The target is a thioredoxin from an unclassified Pseudomonas. Its binding site spans helices and loops, where aromatic and aliphatic side chains lie among polar and charged ones. The binder is an antibody Fv, with VH and VL each numbered sequentially rather than by an antibody scheme.

Target sequence: MPLIPVHGLSDLRELLESTRRQHPSLLLVGSQQWPPCVELQPKIALLATVLPEIRFYAFNVDDYEEDFLHIPLMELFSARQIKYLPSQVLLPCNGEARVISTANVQEIEQELADMH

Starting design: VH: DVQLQESGPSLVKPSQTLSLTCSVTGDSFIFNPWSWIRKFPGNRLEYMGYVQDEERTFYNPSLKSRISITRDTSKNQYYLDLNSVTTEDTATYYCANTVLEYWGQGTLVTVSA VL: DIVLTQSPATLSVTPGNSVSLSCRASQSIGKYLHWYQQKSHESPRLLIKFASTLLSGIPSRFSGSGSGTDFTLSINSVETEDFGMYFCQQGLKLPFTFGGGTKLEIK

Modelled complex:
């Protein structure tokens, strides 16, 4: 399963604010201009191949560098405690989005295994 | 618009610590790492490192035990400390954002007896 | 560290002519190559990111190409404000590294 790109703040907001989802999901928030994010993404893509029941999303902050676009993004990130790049967000089928404090792939896999 | 301004001494004696401040105004991304870069005489550029928070930092191995980069988010200020300087540390020092798109004006620091 | 080698070191050109500047990486960096312009007494200015993506506000006479290890910055019909230093930078691995620069000067 490839990572599903999230385009636009409207789609990102819906993904983060919904509390009912068809599939347990993981959202990867990152930048292609930042090596830690670039290093993590292929590892998560590999994880996606072994967890086909999980939906894996990617949101690229690089498209939102202009002043008028980043304020709404910063408000949304602050409300969900997305403070660092990369950030990993668990999206359970039922419940609130939750930021994972780890970028270690084995620990991320465990978090996903514990999620419905 | 984001604006970055370096400040600190322009002259430092050998063996002392070079301490610089980067003040960020205009627009502040709390989670954006802030970087220090220096340009030596002869136009060689060196990436020194970044800070995002106390636990998310990077230091160029060429500087490893001599460099510290810290921040004060309440003041929107970022600090470079380079210990035990020599004349080889004479350079123009810049702060910049994560993607190296926004740079400060640069400050020349001369290390001389 | 990834070494970037820029050539030529100096390029003399008459305004109106076109030029190409070369940057070669010591190992593959994919498209993670960025180009900067630095004029005397100024900070570096980002021109092109990811080998070929022109930043907003940069004249269309600038273009970039390449991937892997060989990269080119092209300036079609050089103007007098284009003279100065040009640096490439790899953004794939920390520490970020820069090429030694190409000085573009009037002939």
């Amino acid at each position: 399963m490839p990572l599903i790109p999230v385009h636009g703040l409207s789609d990102l907001r819906e993904l983060l604010e919904s509390t009912r989802r068809q599939h347990p999901s993981l959202l990867l928030v990152g930048s292609q201009q930042w090596p830690p994010c670039v290093e993590l993404q292929p590892k998560i893509a590999l994880l996606a191949t072994v967890l086909p029941e999980i939906r894996f999303y990617a949101f690229n902050v690089d498209d939102y560098e202009e002043d008028f676009l980043h304020i709404p993004l910063m408000e949304l990130f602050s409300a969900r405690q997305i403070k660092y790049l990369p950030s990993q967000v668990l999206l359970p089928c039922n419940g609130e989005a939750r930021v994972i404090s780890t970028a270690n792939v084995q620990e991320i896999e465990q978090e996903l295994a514990d999620m419905h | 618009d984001v604006q970055l301004q370096e400040s600190g001494p322009s002259l430092v004696k050998p063996s002392q610590t070079l301490s610089l401040t980067c003040s960020v105004t205009g627009d502040s991304f709390i989670f954006n790492p802030w970087s220090w870069i220096r340009k030596f005489p002869g136009n060689r550029l060196e990436y020194m490192g970044y800070v995002q928070d106390e636990e998310r930092t990077f230091y160029n191995p060429s500087l490893k035990s001599r460099i510290s980069i810290t921040r004060d988010t309440s003041k929107n200020q970022y600090y470079l400390d380079l210990n035990s300087v020599t004349t080889e540390d004479t350079a123009t020092y810049y702060c910049a954002n994560t993607v190296l798109e926004y740079w400060g004006q640069g400050t020349l620091v001369t290390v001389s007896a | 560290d990834i070494v970037l080698t820029q050539s030529p070191a100096t390029l003399s050109v008459t305004p109106g002519n076109s030029v190409s500047l070369s940057c070669r990486a010591s190992q593959s960096i994919g498209k993670y190559l960025h180009w900067y312009q630095q004029k005397s007494h100024e900070s570096p200015r980002l021109l092109i990111k990811f080998a070929s993506t022109l930043l907003s506000g940069i004249p269309s006479r600038f273009s970039g190409s390449g991937s892997g290890t060989d990269f080119t910055l092209s300036i079609n019909s050089v103007e007098t404000e284009d003279f100065g230093m040009y640096f490439c930078q790899q953004g794939l691995k920390l520490p970020f590294t820069f090429g030694g620069g190409t000085k573009l000067e009037i002939k």

At the outset, VH meets the target's Trp34, Met74, Phe77 and the loop from Lys83 to Leu85, while VL covers Gln32, Gln33 and Pro35 and reaches Glu65. Each step alters the incumbent, the best design so far. All structures and outcomes here are computed, and none has been checked by experiment.

## Step 1: VH 99 and VL 50

VH Val99→Thr is paired with VL Phe50→Ser. The valine rests against the target's Gln33, and the phenylalanine against Gln32 and Gln33. The pair is predicted to destabilize the complex, and the starting design stays. No reliable binding pose emerges. Threonine preserves valine's shape, so the missing ring is the likelier cause, though neither substitution is tried alone.

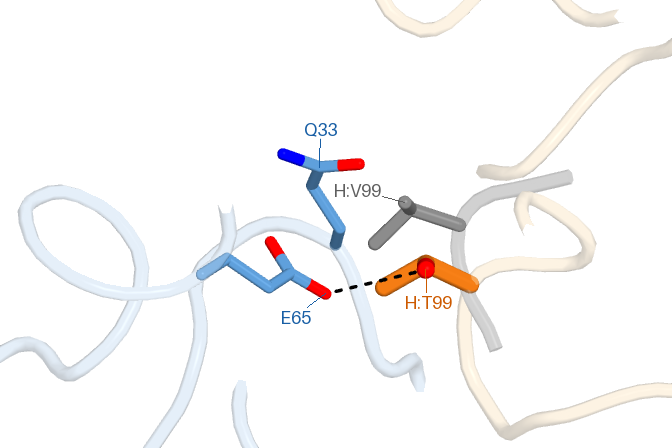
VH Val99→Thr near Gln33 and Glu65, with the old side chain gray, the new one orange and target residues blue. Dashes in these pictures mark polar contacts in a single prediction; a bond that most other predictions lack is treated as absent in the text.

## Step 2: VL 94

VL Leu94→Phe replaces a branched side chain lying against the target's Pro35. The result is a predicted loss, and leucine remains. The variant's placement is uncertain. Aromatic rings often stack well on proline, but this one may lack room.

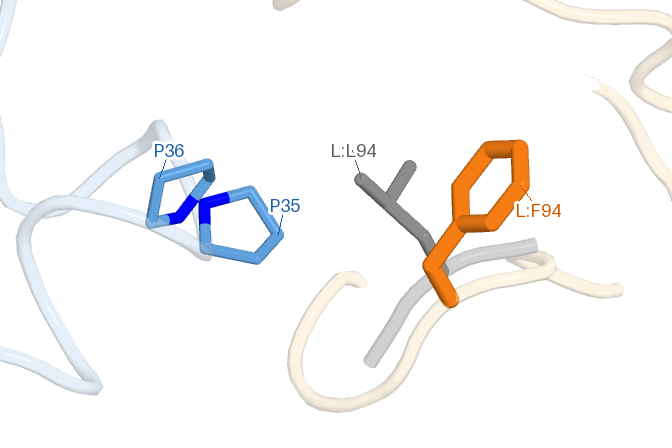
VL Leu94→Phe, overlaid on the earlier design's pose, with the target's Pro35 and Pro36.

## Step 3: VH 98

VH Thr98→Tyr enlarges a residue that touches the target's Trp34. This is predicted to stabilize the complex, and the variant becomes the incumbent. Tyrosine keeps Trp34 and also reaches Leu85, probably covering hydrophobic surface beyond threonine's reach. Elsewhere, VH Phe29 loses contact with the target's His70.

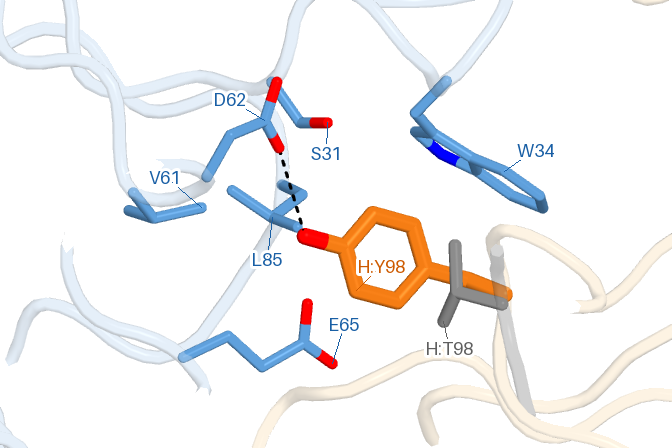
VH Thr98→Tyr among the target's Ser31, Trp34, Val61, Asp62, Glu65 and Leu85.

## Step 4: VH 52, VH 97 and VL 50

VH Gln52→Met, VH Asn97→Tyr and VL Phe50→Thr come together. Gln52 hydrogen-bonds to the backbone of the target's Leu85, Asn97 has no persistent target contact, and Phe50 lies on Gln32 and Gln33. A large predicted loss rules out the set, which has no dependable pose. Methionine cannot replace the amide's hydrogen bond, and the VL ring is again absent, but the causes cannot be separated.

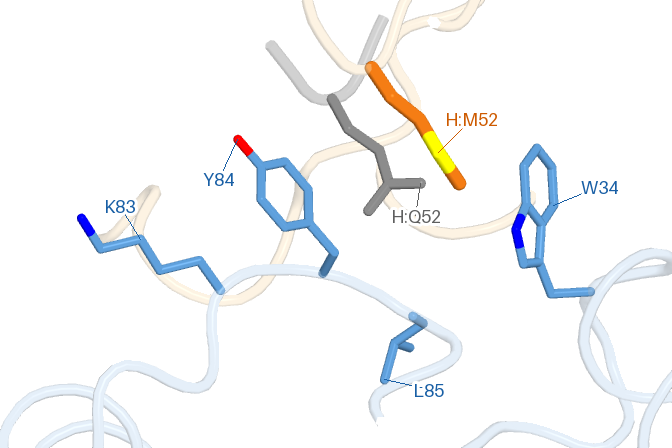
VH Gln52→Met beside the target's Trp34, Lys83, Tyr84 and Leu85.

## Step 5: VL 94

VL Leu94→Phe returns, now with VH Tyr98 present and the leucine touching the target's Pro35 and Pro36. It is predicted to destabilize the complex greatly and is discarded. Again the Fv finds no well-defined position, suggesting that a rigid ring fits poorly against these prolines.

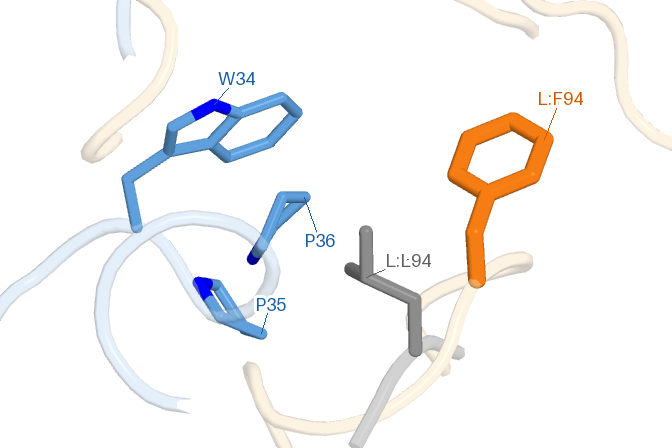
VL Leu94→Phe with the target's Trp34, Pro35 and Pro36.

## Step 6: VL 96

VL Phe96→Asp exchanges a ring nestled against the target's Trp34 and Pro35 for a carboxylate. The predicted loss is large, so phenylalanine stays. No trustworthy pose is available, but aspartate would plausibly both remove packing and force a charge to shed water against a nonpolar surface.

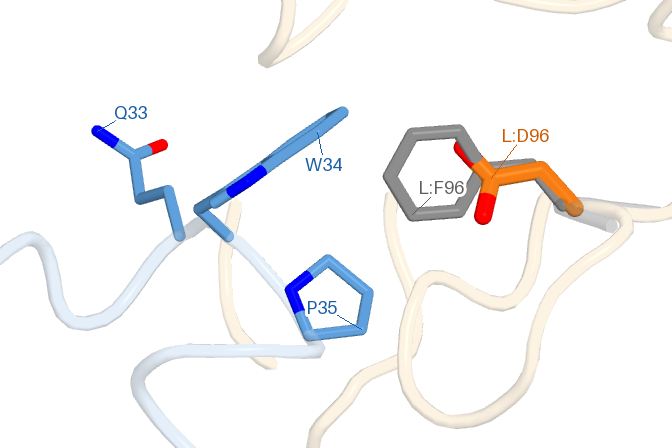
VL Phe96→Asp, overlaid on the earlier design's pose, with the target's Gln33, Trp34 and Pro35.

## Step 7: VH 30

VH Ile30→Glu changes a residue that only grazes the target's Met74. It brings a predicted gain and is carried forward. The glutamate makes no consistent target contact at this stage, so the contacts do not explain the result.

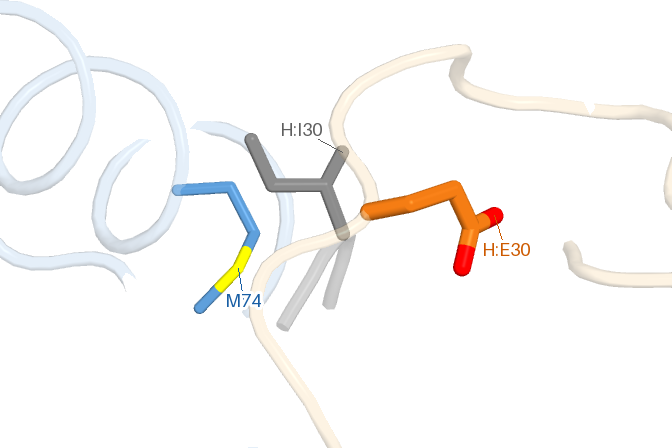
VH Ile30→Glu near the target's Met74.

## Step 8: VH 56 and VL 56

VH Arg56→Phe accompanies VL Ser56→Val. The arginine lies along the target's Tyr84 and hydrogen-bonds to it and to the Ser101 backbone, whereas the serine just brushes Glu66. Together they are predicted to destabilize the complex severely, leaving the incumbent in place. The pose becomes uncertain. Loss of arginine's hydrogen bonds is the more plausible cause, though it is not isolated.

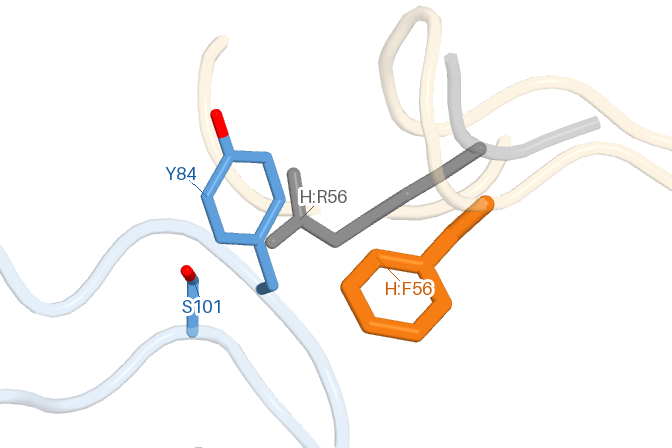
VH Arg56→Phe, overlaid on the earlier design's pose, with the target's Tyr84 and Ser101.

## Step 9: VH 101 and VL 96

VH Glu101→Lys reverses a charge close to the target's Glu65, while VL Phe96→Tyr adds a hydroxyl to the ring on Trp34 and Pro35. The combination is predicted to stabilize the complex, and both are adopted. Lysine forms a salt bridge with Glu65, and tyrosine retains the ring's contacts. Turning repulsion into attraction probably helps, although the gain belongs to the pair.

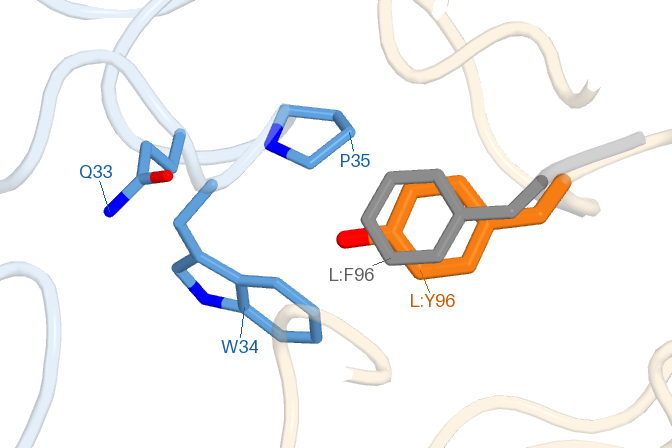
VL Phe96→Tyr against the target's Gln33, Trp34 and Pro35.

## Step 10: VH 99 and VL 96

VH Val99→Thr, at the target's Gln33, is combined with the reversion VL Tyr96→Phe, at Trp34 and Pro35. A predicted gain makes this the incumbent. Both positions keep their partners, so the reason is unclear. Elsewhere, VH Phe29 gains the target's Met74, VH Phe31 gains Val61, and VH Lys101 switches from Glu65 to Glu66. VL Leu94 loses Trp34, and VH Asp1 is no longer close to the like charge of Asp67. Threonine's acceptability here adds to the suspicion that removing VL Phe50 drove the loss in step 1.

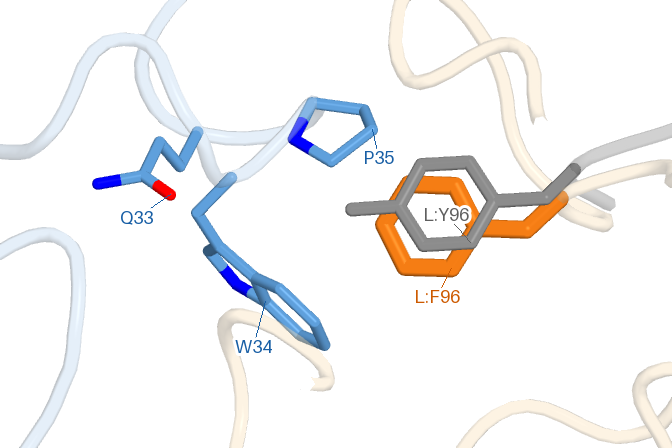
VL Tyr96→Phe with the target's Gln33, Trp34 and Pro35.

## Step 11: VL 94

VL Leu94→Trp places the bulkiest side chain where leucine meets the target's Pro35 and Pro36. It incurs a large predicted loss and is dropped. As with phenylalanine, no convincing pose results, consistent with a space too tight for an aromatic ring.

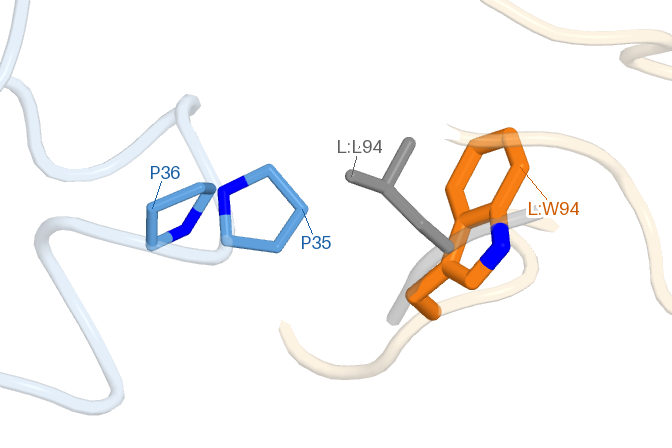
VL Leu94→Trp beside the target's Pro35 and Pro36.

## Step 12: VL 49 and VL 96

VL Lys49→Asp alters a framework residue salt-bridged to the target's Glu65, and VL Phe96→Leu alters the ring on Trp34 and Pro35. The pair is predicted to destabilize the complex, and neither is kept. Aspartate gives up the bridge and only skims Gln33, while leucine holds Pro35 but not Trp34. VH Lys101 moves from Glu66 back to Glu65, and VH Phe31 loses Val61. Poorer charge pairing and thinner packing may both contribute.

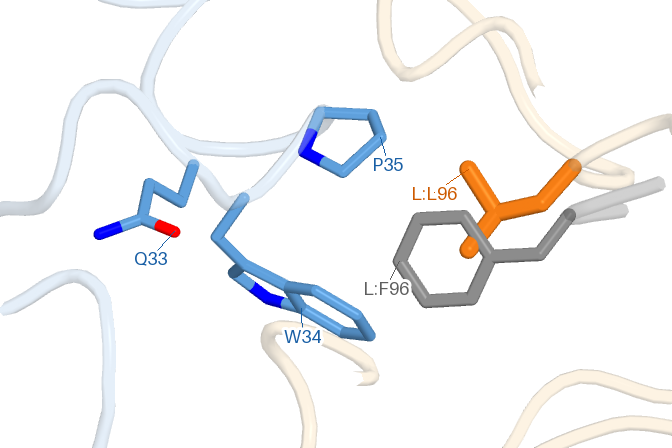
VL Phe96→Leu near the target's Gln33, Trp34 and Pro35.

## Step 13: VH 29, VH 98 and VL 96

The substitutions are VH Phe29→Ile, VH Tyr98→Ala and VL Phe96→Tyr. Phe29 touches the target's Met74, Ser78 and Lys83, Tyr98 spans Trp34 and Leu85, and Phe96 meets Trp34 and Pro35. The outcome is a large predicted loss, and the incumbent stands.

The pose shifts. Isoleucine has no lasting contact, alanine keeps only Trp34, and tyrosine only Pro35, while VH Phe31 leaves Val61, Phe77 and Ile82. Given step 3, removing the ring at VH 98 is a reasonable suspect.

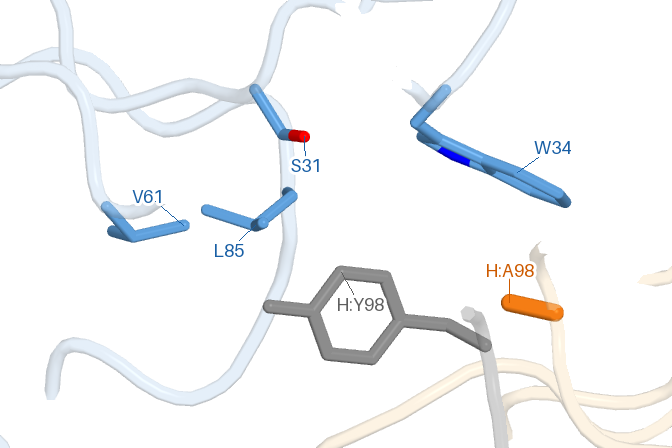
VH Tyr98→Ala with the target's Ser31, Trp34, Val61 and Leu85.

## Step 14: VH 31 and VL 56

VH Phe31→Trp is joined by VL Ser56→Ile. The phenylalanine sits among the target's Val61, Met74, Phe77, Ile82, Lys83 and Leu85, and the serine's backbone hydrogen-bonds to Glu66. Predicted stability is essentially unchanged, so the incumbent is retained. Tryptophan keeps the ring's partners and adds Val29 and Tyr84, while isoleucine leans on Glu66. The pocket seems to accept a larger ring, but more contact need not mean a gain.

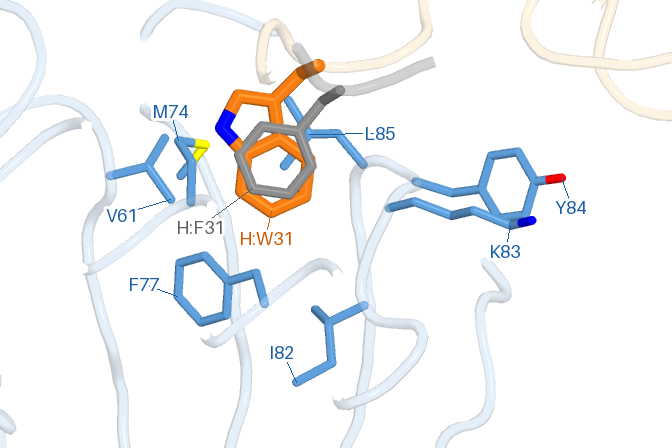
VH Phe31→Trp among the target's Val61, Met74, Phe77, Ile82, Lys83, Tyr84 and Leu85.

## Step 15: VH 50 and VL 92

VH Tyr50→Lys replaces a ring against the target's Trp34, and VL Leu92→Ala shortens a residue in glancing contact with Pro35 and Val38. They are predicted to destabilize the complex markedly and are set aside. No clear pose remains. Trading aromatic packing for a charge beside Trp34 is the likelier liability, though the alanine may contribute.

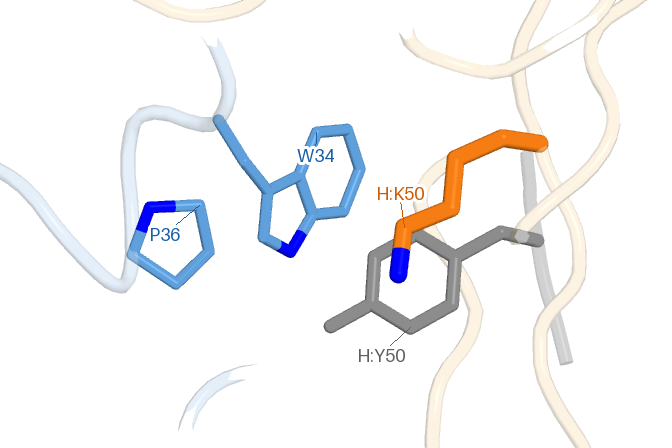
VH Tyr50→Lys near the target's Trp34 and Pro36.

## Step 16: VH 29, VH 99 and VL 32

This step combines VH Phe29→Ile, VH Thr99→Asn and VL Tyr32→His. Phe29 contacts the target's Met74, Ser78 and Lys83, and Thr99 contacts Gln33. Tyr32 hydrogen-bonds to Gln32 and rests against it and Val38. The set yields a predicted gain and becomes the incumbent.

Asparagine keeps Gln33 and adds a hydrogen bond to Glu65. Histidine keeps Val38 and bonds to the Gln32 backbone. Isoleucine again makes no regular contact, but VH Asp27 now touches and hydrogen-bonds to His70. The new polar contacts may outweigh the costs: VH Phe31 loses Val61 and Leu85, VH Lys101 loses its bridge to Glu66, and VH Asp1 again approaches Asp67. No single substitution can take the credit.

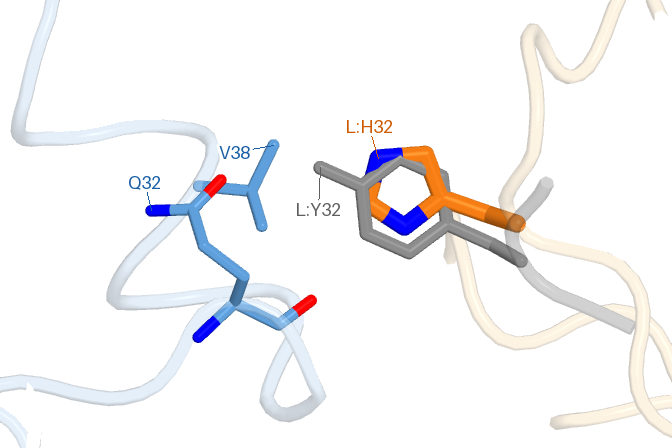
VL Tyr32→His with the target's Gln32 and Val38.

## Step 17: VL 56

VL Ser56→Asn lengthens a side chain in marginal contact with the target's Glu66. No appreciable change is predicted, and serine stays. Asparagine's contact is equally slight, as suits a position at the rim. Elsewhere, packing lapses between VH Asp27 and His70 and between VH Tyr98 and Ser31.

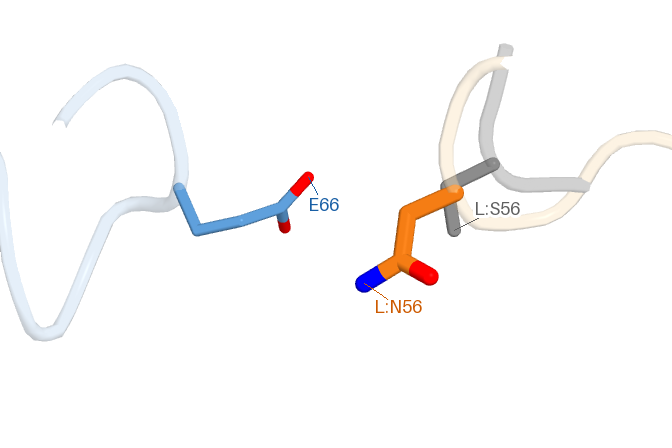
VL Ser56→Asn beside the target's Glu66.

## What the target asks of a binder

The best design is that of step 16, a large predicted gain over the start, with a confidently modelled interface. It carries Ile29, Glu30, Tyr98, Asn99 and Lys101 in VH, and His32 in VL. Here VH Glu30 forms a salt bridge with the target's Lys83, a possible clue to step 7.

Final design: VH: DVQLQESGPSLVKPSQTLSLTCSVTGDSIEFNPWSWIRKFPGNRLEYMGYVQDEERTFYNPSLKSRISITRDTSKNQYYLDLNSVTTEDTATYYCANYNLKYWGQGTLVTVSA VL: DIVLTQSPATLSVTPGNSVSLSCRASQSIGKHLHWYQQKSHESPRLLIKFASTLLSGIPSRFSGSGSGTDFTLSINSVETEDFGMYFCQQGLKLPFTFGGGTKLEIK

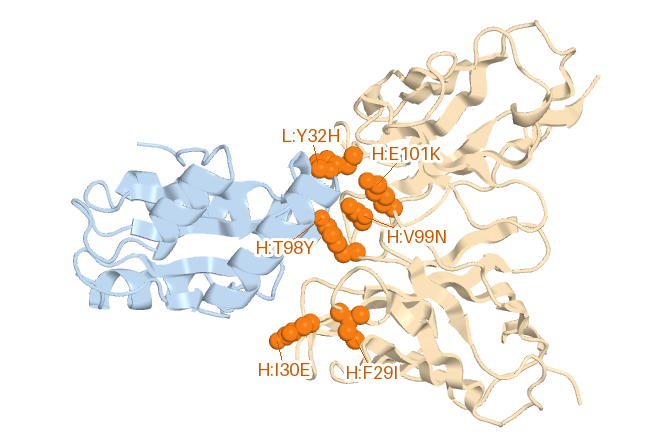
The whole final complex, with the target pale blue, the binder pale orange and side chains that differ from the start as orange spheres.

The predictions favor aromatic cover around the target's Trp34, from VH Tyr98, VH Tyr50 and a phenylalanine or tyrosine at VL 96, with leucine at VL 94 against Pro35 and Pro36. The pocket by Met74 and Phe77 takes a large ring at VH 31, and every improved design keeps VL Phe50 over Gln32 and Gln33.

Around this core, the favored design places hydrogen-bonding side chains at VH 52, 53 and 56, along the target's Tyr84 and Leu85, and at VL 32, by Gln32. It meets the acidic Glu65 with VH Lys101, VH Asn99 and VL Lys49, and benefits from glutamate at VH 30. VL 56 appears to offer little.

The clearest things to avoid, on these predictions, are aromatic bulk at VL 94 and a carboxylate at VL 96. Combined substitutions also argue, less firmly, against acids facing Glu65, removing the rings at VH 50, VH 98 or VL 50, and nonpolar replacements at VH 52 or VH 56.